# Tuning a minibinder against a VapC family toxin

The target was a VapC family toxin from a type II toxin-antitoxin system in Acidobacteriota. Its binding site was a mostly helical surface, with many hydrophobic side chains and some polar and charged ones among them.

Target sequence: MILLDTHVWLWMVDDLPSLHSTVRKPIAEAADKRELFLSPISMWEISLKASRRKLDLGMPVRKWLHTAVERSRVLLAPIDVEVACECAALPTDFHGDPADRIIAATARAEGFTLVTHDKTLLQLAKRGYFRALAT

Starting minibinder, 68 residues: QHRRAFELDPDTGEVRLDPGSFFSRVMDALQAPDPEDIPPDVRARIAAMSPEDQEAFYSFLDLMREAQ

A model of the two together, with the target as the first chain:
Amino acid sequence: MILLDTHVWLWMVDDLPSLHSTVRKPIAEAADKRELFLSPISMWEISLKASRRKLDLGMPVRKWLHTAVERSRVLLAPIDVEVACECAALPTDFHGDPADRIIAATARAEGFTLVTHDKTLLQLAKRGYFRALAT
Amino acid sequence: QHRRAFELDPDTGEVRLDPGSFFSRVMDALQAPDPEDIPPDVRARIAAMSPEDQEAFYSFLDLMREAQ
Repeated sequence: MILLDTHVWLWMVDDLPSLHSTVRKPIAEAADKRELFLSPISMWEISLKASRRKLDLGMPVRKWLHTAVERSRVLLAPIDVEVACECAALPTDFHGDPADRIIAATARAEGFTLVTHDKTLLQLAKRGYFRALAT
Repeated sequence: QHRRAFELDPDTGEVRLDPGSFFSRVMDALQAPDPEDIPPDVRARIAAMSPEDQEAFYSFLDLMREAQ
């Protein structure tokens, strides 16, 4: 089961063929098996950045989100008390931004493999906190 | 046992919170600019949790406020 971070989801929706095959193939296989996940925090983050004009989607955010979910075939991972507890249990020297903390906590709570380009998340995975696939 | 935080409306394409989920309670509490301004009905729902879950909730709420 695979979890995407926000940036990888944006990249996948925009230009799936440009993702390297070592990442693209596992993503496509997970989507076909209904094993590709996204945190709702990624939808919230995109919505917030679009409303603040820090992200240009080229269309209204609600339309973009609907199209992106359909195109990518992601399932939504829960944000529950277990995820909140995992956020609090992340190491004190991890300095990822709040969305990255929630995504990392989700990967731990659900046992997902996280697909990310983010060096801070990859360093955390290298320390054994969750499995990762680097883009 | 745990409800999904979001639902997708197949007719309108709207993404909505599942009302009663943990995350919906977080988003309700987040409407207040400060923790002291959280509406009494929302505070009552939080107080119904175990002490450990309340601690996790407020820690998570602080994280969400930082994310804004």

All structures and outcomes here were computed, not measured.

At the start, the binder's third helix lay against target residues including W44, A84, P98 and I102, while its first helix met I79, D80, V81 and A84. Its N-terminal loop and two strands reached target P40, M43 and V69. Every substitution below was in the binder, and each candidate was built from and compared with the best design so far.

## 1. D53A

Binder D53, in helix 3, rested against target V81. Replacing it with alanine ranked worse.

The candidate could not be placed reliably on the target. Removing a charge beside a valine would seem reasonable, and the contacts did not explain the loss.

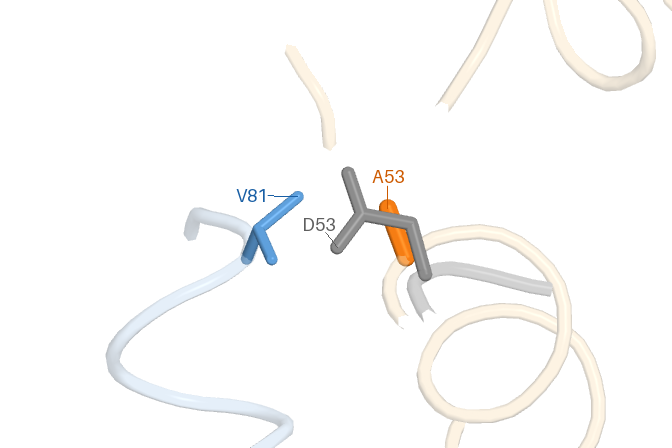
D53A beside target V81, with the old side chain in gray, the new one in orange and the target in blue. Dashes in these pictures mark polar contacts in a single prediction; a bond that most other predictions lack is treated as absent in the text.

## 2. G13Q + F22L + M27V + A67L

Binder F22 lay against target D80, V81 and A84, and A67 against W44 and P98. G13 only grazed target H66, as M27 did W44. The combination was a predicted loss.

No dependable binding mode emerged. Leucine may have been too bulky at 67 or covered too little at 22, but neither was tested alone.

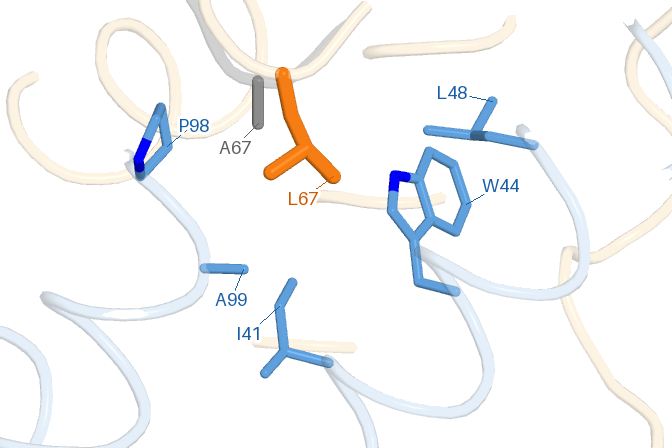
A67L among target I41, W44, L48, P98 and A99.

## 3. H2N + A5N + G13D

Binder loop residues H2 and A5 had no lasting target contact, and G13, in strand 2, brushed target H66. This candidate ranked worse, so the starting design stayed.

Its placement was uncertain. With so little contact at these positions, the cause was unclear.

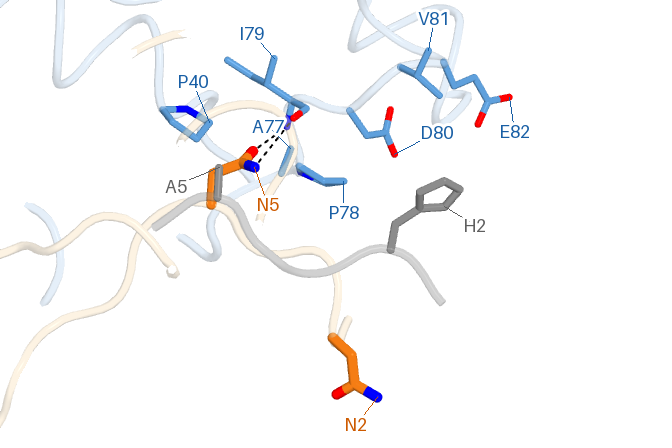
A5N and H2N, shown with target P40 and the stretch from A77 to E82.

## 4. A5N + L8I + G13D

Binder L8, in strand 1, touched target V69, while A5 had no regular partner and G13 skimmed target H66. The candidate ranked better and became the best design so far.

The binder shifted on the target. I8 now met target R62 and L65, and D13 touched V61 and made a backbone hydrogen bond to S47. N5 stayed free. Binder F6 gained target H66 and V69, although binder R3 came near the like-charged target R34.

A5N and G13D had also been in candidate 3, which pointed to L8I or the retained H2 as the difference. Beta-branched isoleucine suits strands and may have helped seat this one.

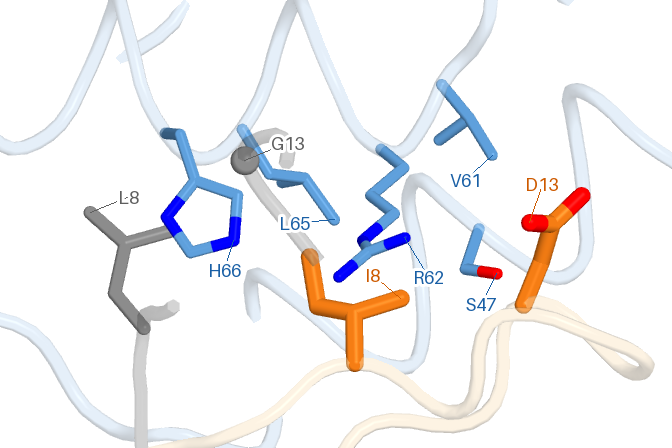
L8I and G13D with target S47, V61, R62, L65 and H66, the old binder overlaid on the new pose.

## 5. F60M

Binder F60, in helix 3, sat among target I79, A84, C87 and I102. Methionine was predicted to be harmless, ranking about the same, and was not kept.

M60 held only A84 and I102. Binder A56 gained target A84, while D13 lost V61 and L63 lost C87, and binder R3 was no longer close to target R34. A flexible hydrophobic chain apparently sufficed, perhaps because these changes offset one another.

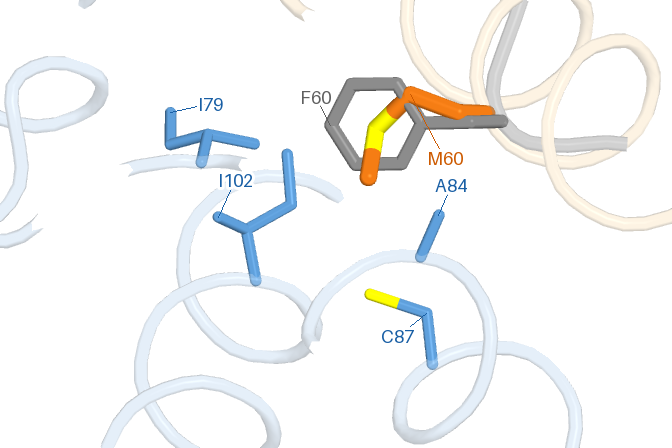
F60M among target I79, A84, C87 and I102.

## 6. H2K + I8W + F22Y + L63F

At this stage binder H2 hydrogen-bonded to target E110, and I8 met R62 and L65. F22 covered target D80, V81 and A84, while L63 nestled among C87, P98, R101 and I102. The result was a large predicted loss.

There was no trustworthy complex to inspect. Three interface side chains grew at once, so crowding was a plausible cause.

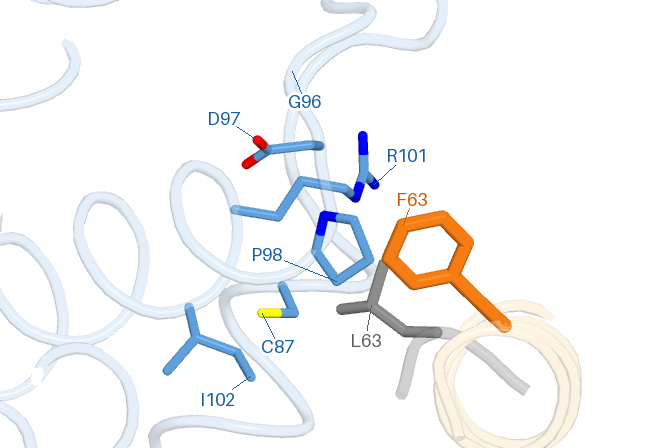
L63F with target C87, G96, D97, P98, R101 and I102.

## 7. F6Y

Binder F6, in the N-terminal loop, contacted target M43, H66, V69 and L76. Tyrosine was predicted to be helpful and was carried forward.

Y6 kept all those partners and added a hydrogen bond to H66. Binder I8 also reached H66, and R3 no longer sat near target R34. The hydroxyl probably supplied a polar interaction without sacrificing the ring's packing.

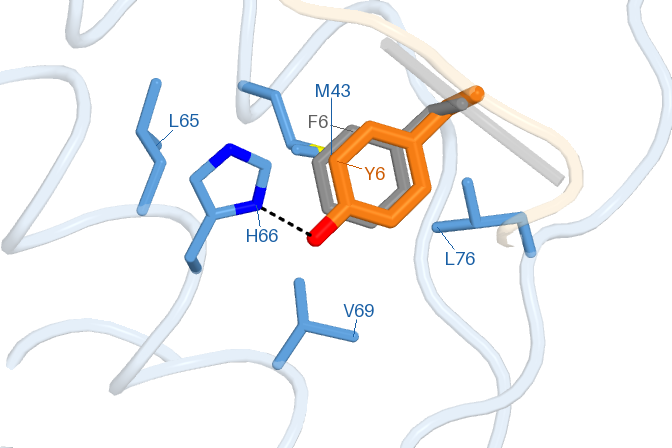
F6Y with target M43, L65, H66, V69 and L76.

## 8. M64L

Binder M64, in helix 3, pressed against target I41 and W44. With leucine there, the candidate ranked far worse.

L64 made only glancing contact with I41, W44 and I102. New contacts from binder N5 to target L76 and from Q68 to R52 did not compensate. Both side chains are hydrophobic, but the longer, unbranched methionine likely reached where leucine could not.

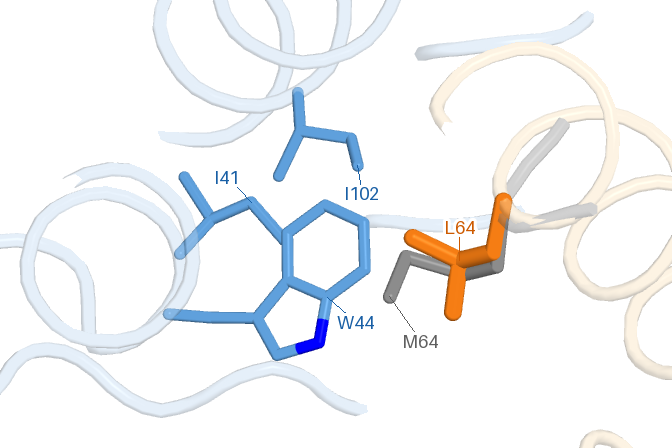
M64L beside target I41, W44 and I102.

## 9. H2N + S24D + V42T + D53A

Binder H2 now had no consistent target contact, nor did S24 in helix 1 or V42 in helix 2. D53 touched target V81. Together the substitutions gave a large predicted gain, and all four were kept.

N2, D24 and T42 stayed off the interface, and A53 still met V81. Elsewhere, binder V15 and F23 gained target P40, and F22 gained I79, suggesting better seating overall. Alanine may suit a valine neighbor, but D53A alone had ranked worse in candidate 1. Any benefit from it depended on context, and no single substitution could be credited.

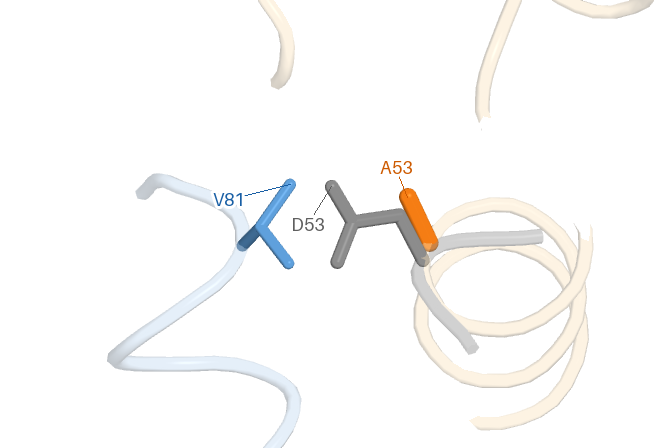
D53A next to target V81.

## 10. Y6E + M27Q + L30I + A56F

Binder Y6 contacted target M43, V69 and L76 and hydrogen-bonded to H66. M27 and L30, in helix 1, leaned on target W44, while A56 lightly touched V81, A84 and C85. This set ranked far worse.

The binder's position was left unresolved. Putting a charge in place of the Y6 ring, or disturbing the packing on W44, could have been responsible.

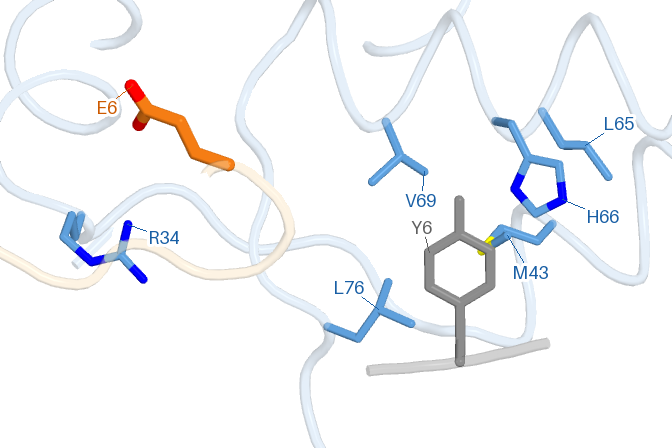
Y6E with target R34, M43, L65, H66, V69 and L76, the variant overlaid on the earlier design's pose.

## 11. L17I

Binder L17, in a loop, touched target P40. Swapping it for its isomer was predicted to be harmful.

I17 still met P40, but binder V15 and F23 lost that proline, and F22 lost target I79. These were the contacts gained in candidate 9. Branching closer to the backbone may have nudged the neighboring segments out of place.

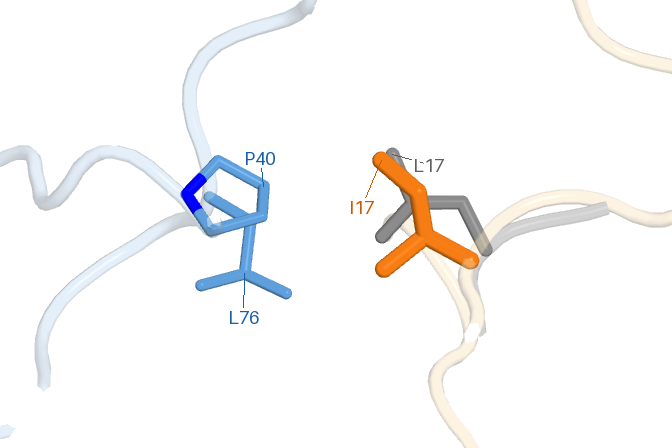
L17I near target P40 and L76.

## 12. R4E + E14D + F23L + L30M

Binder R4 lay against target H66 and hydrogen-bonded to it. E14 and L30 touched target W44, and F23 bridged P40 and I79. A large predicted loss followed.

No reliable arrangement was found. The charge reversal at 4 and the smaller side chains at 14 and 23 were all possible causes.

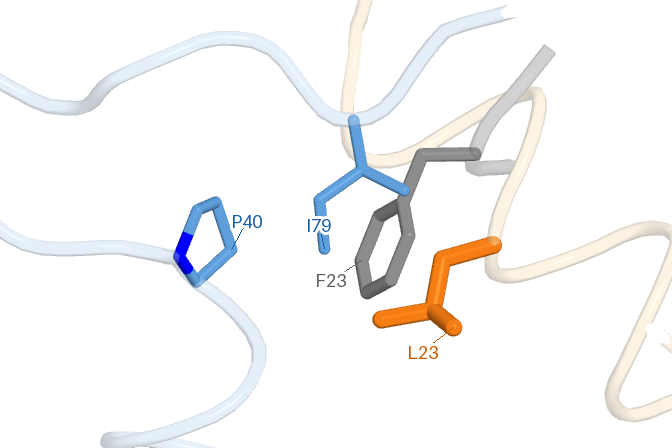
F23L beside target P40 and I79.

## 13. R4K + D13G + L17I + F23M

Binder R4 engaged target H66, and D13 touched V61 and made its backbone hydrogen bond to S47. L17 and F23 shared target P40, with F23 also on I79. The candidate ranked far worse.

K4, G13 and I17 had no persistent contacts, and M23 kept only I79. Binder Y6 lost target V69, I8 lost H66 and V15 lost P40, although binder A56 and Q68 gained partners. The strand region seemed to loosen, perhaps through glycine's flexibility, but L17I had already ranked worse alone.

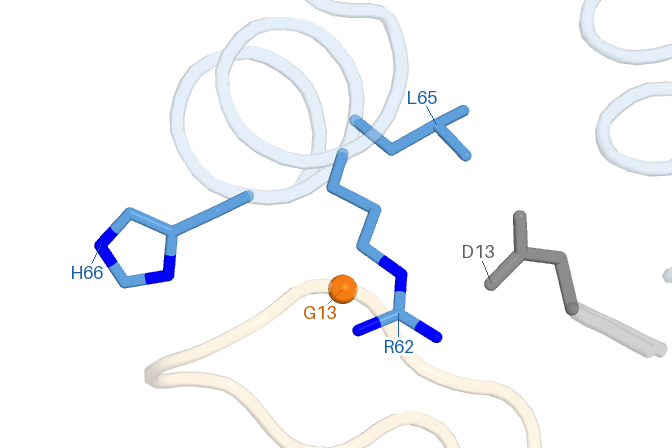
D13G with target R62, L65 and H66, the old binder overlaid on the new pose.

## 14. Y6F + A53D + M64L

Binder Y6 occupied the patch around target H66, A53 touched V81, and M64 met I41 and W44. These changes were predicted to be very harmful.

F6 kept the packing without the hydrogen bond, D53 still touched V81, and L64 lost I41. Binder I8, V15 and F22 also lost contacts. Given candidate 8, M64L was a likely contributor.

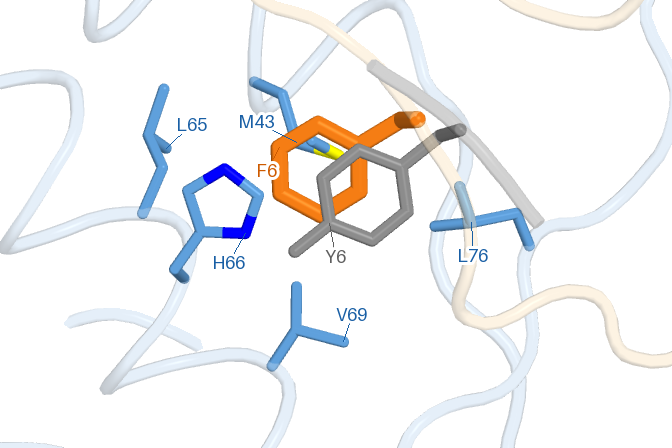
Y6F among target M43, L65, H66, V69 and L76.

## 15. Y6F

Here the only change removed the hydroxyl from binder Y6, the residue hydrogen-bonded to target H66. The candidate ranked worse.

F6 still contacted target M43, H66, V69 and L76, but the hydrogen bond was gone. Binder I8 lost target H66, and V15 and F23 lost P40. This mirrored candidate 7 and supported a role for the hydroxyl in positioning the binder.

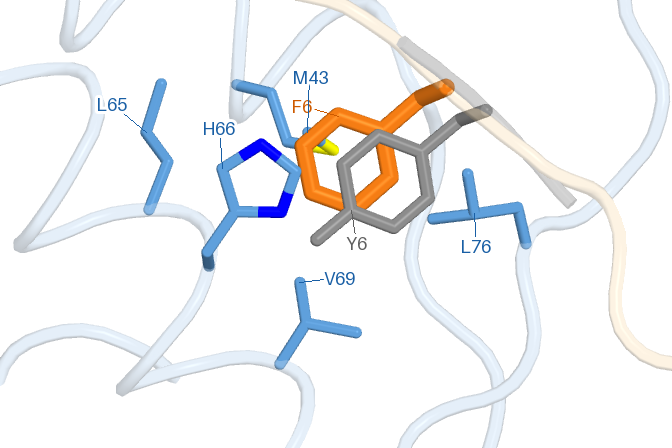
Y6F with target M43, L65, H66, V69 and L76.

## 16. R4L + I8E + E66S

Binder R4 hydrogen-bonded to target H66. I8 lay along target R62, L65 and H66, with a backbone hydrogen bond to R62, and binder E66 touched target P98. The predicted loss was large.

The modelled complex was too uncertain to read. Leucine cannot make arginine's side-chain hydrogen bonds, and glutamate may have fitted poorly against L65 despite the nearby R62.

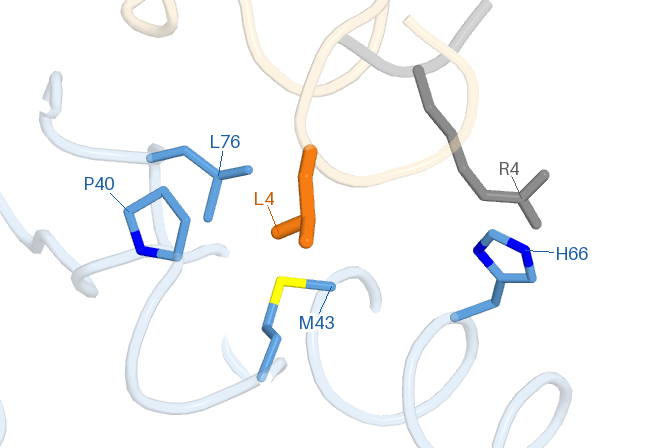
R4L with target P40, M43, H66 and L76, the variant overlaid on the earlier design's pose.

## 17. I8T + F22N + F23L + F60L

Binder I8 contacted target R62, L65 and H66. F22, F23 and F60 converged on target I79, and F22 and F60 also shared A84. Replacing all four ranked far worse.

No convincing placement remained, plausibly because so much hydrophobic surface was removed. Since position 60 had tolerated methionine, losing that ring was not necessarily the cause.

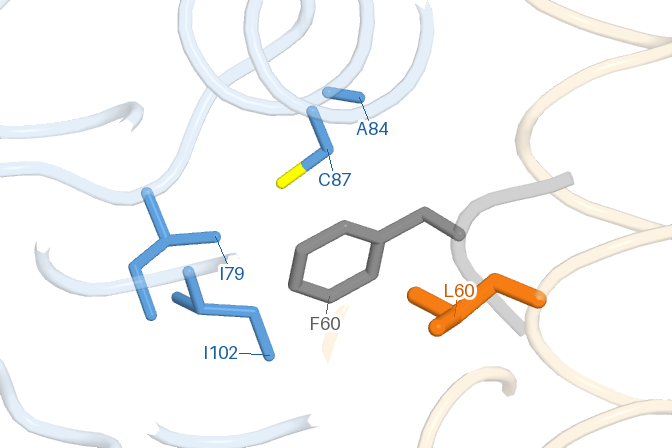
F60L with target I79, A84, C87 and I102, the variant overlaid on the earlier design's pose.

## 18. E14A + F22V + A56E

Binder E14 rested on target W44, F22 spanned I79, D80, V81 and A84, and A56 grazed V81, A84 and C85. The trio was predicted to be strongly harmful.

New contacts could not be assigned with confidence. Valine probably covered less than the ring had, and E56 may have pushed charge against a nonpolar patch.

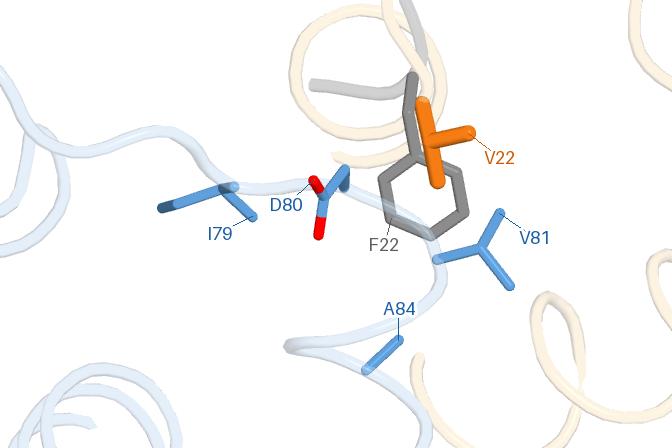
F22V beside target I79, D80, V81 and A84.

## 19. Y6Q + F23Y + L63V

Binder Y6 met target M43, H66, V69 and L76, F23 met P40 and I79, and L63 met C87, P98, R101 and I102. This candidate ranked far worse.

Its binding mode was undetermined. Reduced packing at 6 and 63, or a hydroxyl in nonpolar surroundings at 23, might have accounted for that.

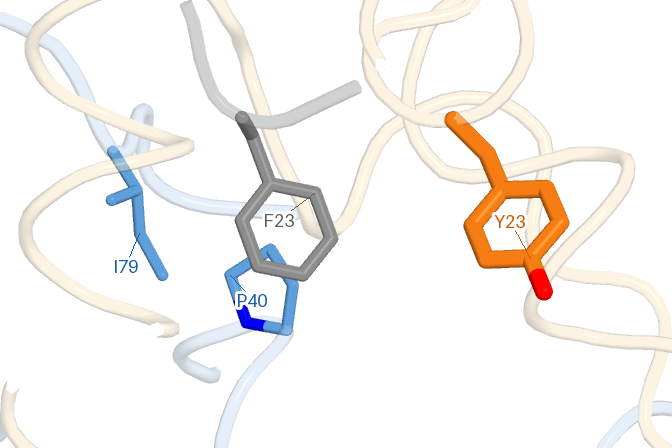
F23Y beside target P40 and I79.

## The final design

Candidate 9 was the best overall and ranked far better than the start, with a confidently predicted interface. It carried H2N + A5N + F6Y + L8I + G13D + S24D + V42T + D53A.

Final sequence: QNRRNYEIDPDTDEVRLDPGSFFDRVMDALQAPDPEDIPPDTRARIAAMSPEAQEAFYSFLDLMREAQ

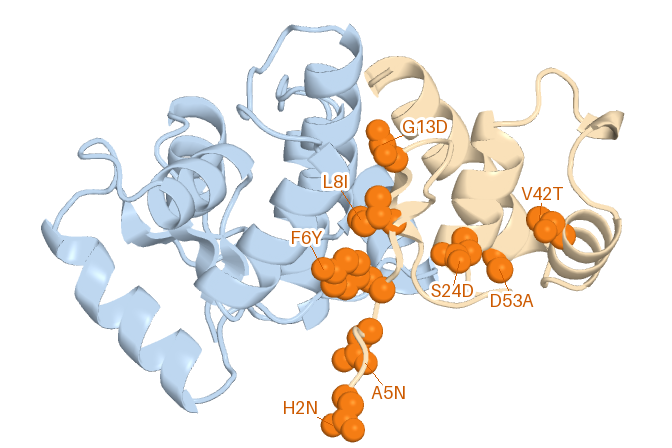
The final complex, with the target in pale blue, the binder in pale orange and side chains that differ from the start as orange spheres.

## What this target wants from a binder

The predictions favored closely fitted hydrophobic packing, supported by hydrogen bonds. Single substitutions gave the clearest preferences: tyrosine over phenylalanine at binder position 6, to hydrogen-bond with target H66; methionine over leucine at 64, to reach target I41 and W44; and leucine over isoleucine at 17, against target P40. Position 60 accepted phenylalanine or methionine.

Less directly, grouped substitutions favored keeping binder F22 and F23 around target I79, and binder L63 against target P98 and I102. They also favored binder R4, I8 and D13, which hydrogen-bonded to target H66, R62 and S47, respectively. Binder E14, V15, M27, L30, A67 and Q68 completed the cover around target W44.

The predictions argued against enlarging or shrinking several packed side chains at once, or replacing them with charged ones. Even conservative hydrophobic swaps could bring a predicted loss, so the side chain's shape appeared to matter as well as its hydrophobicity.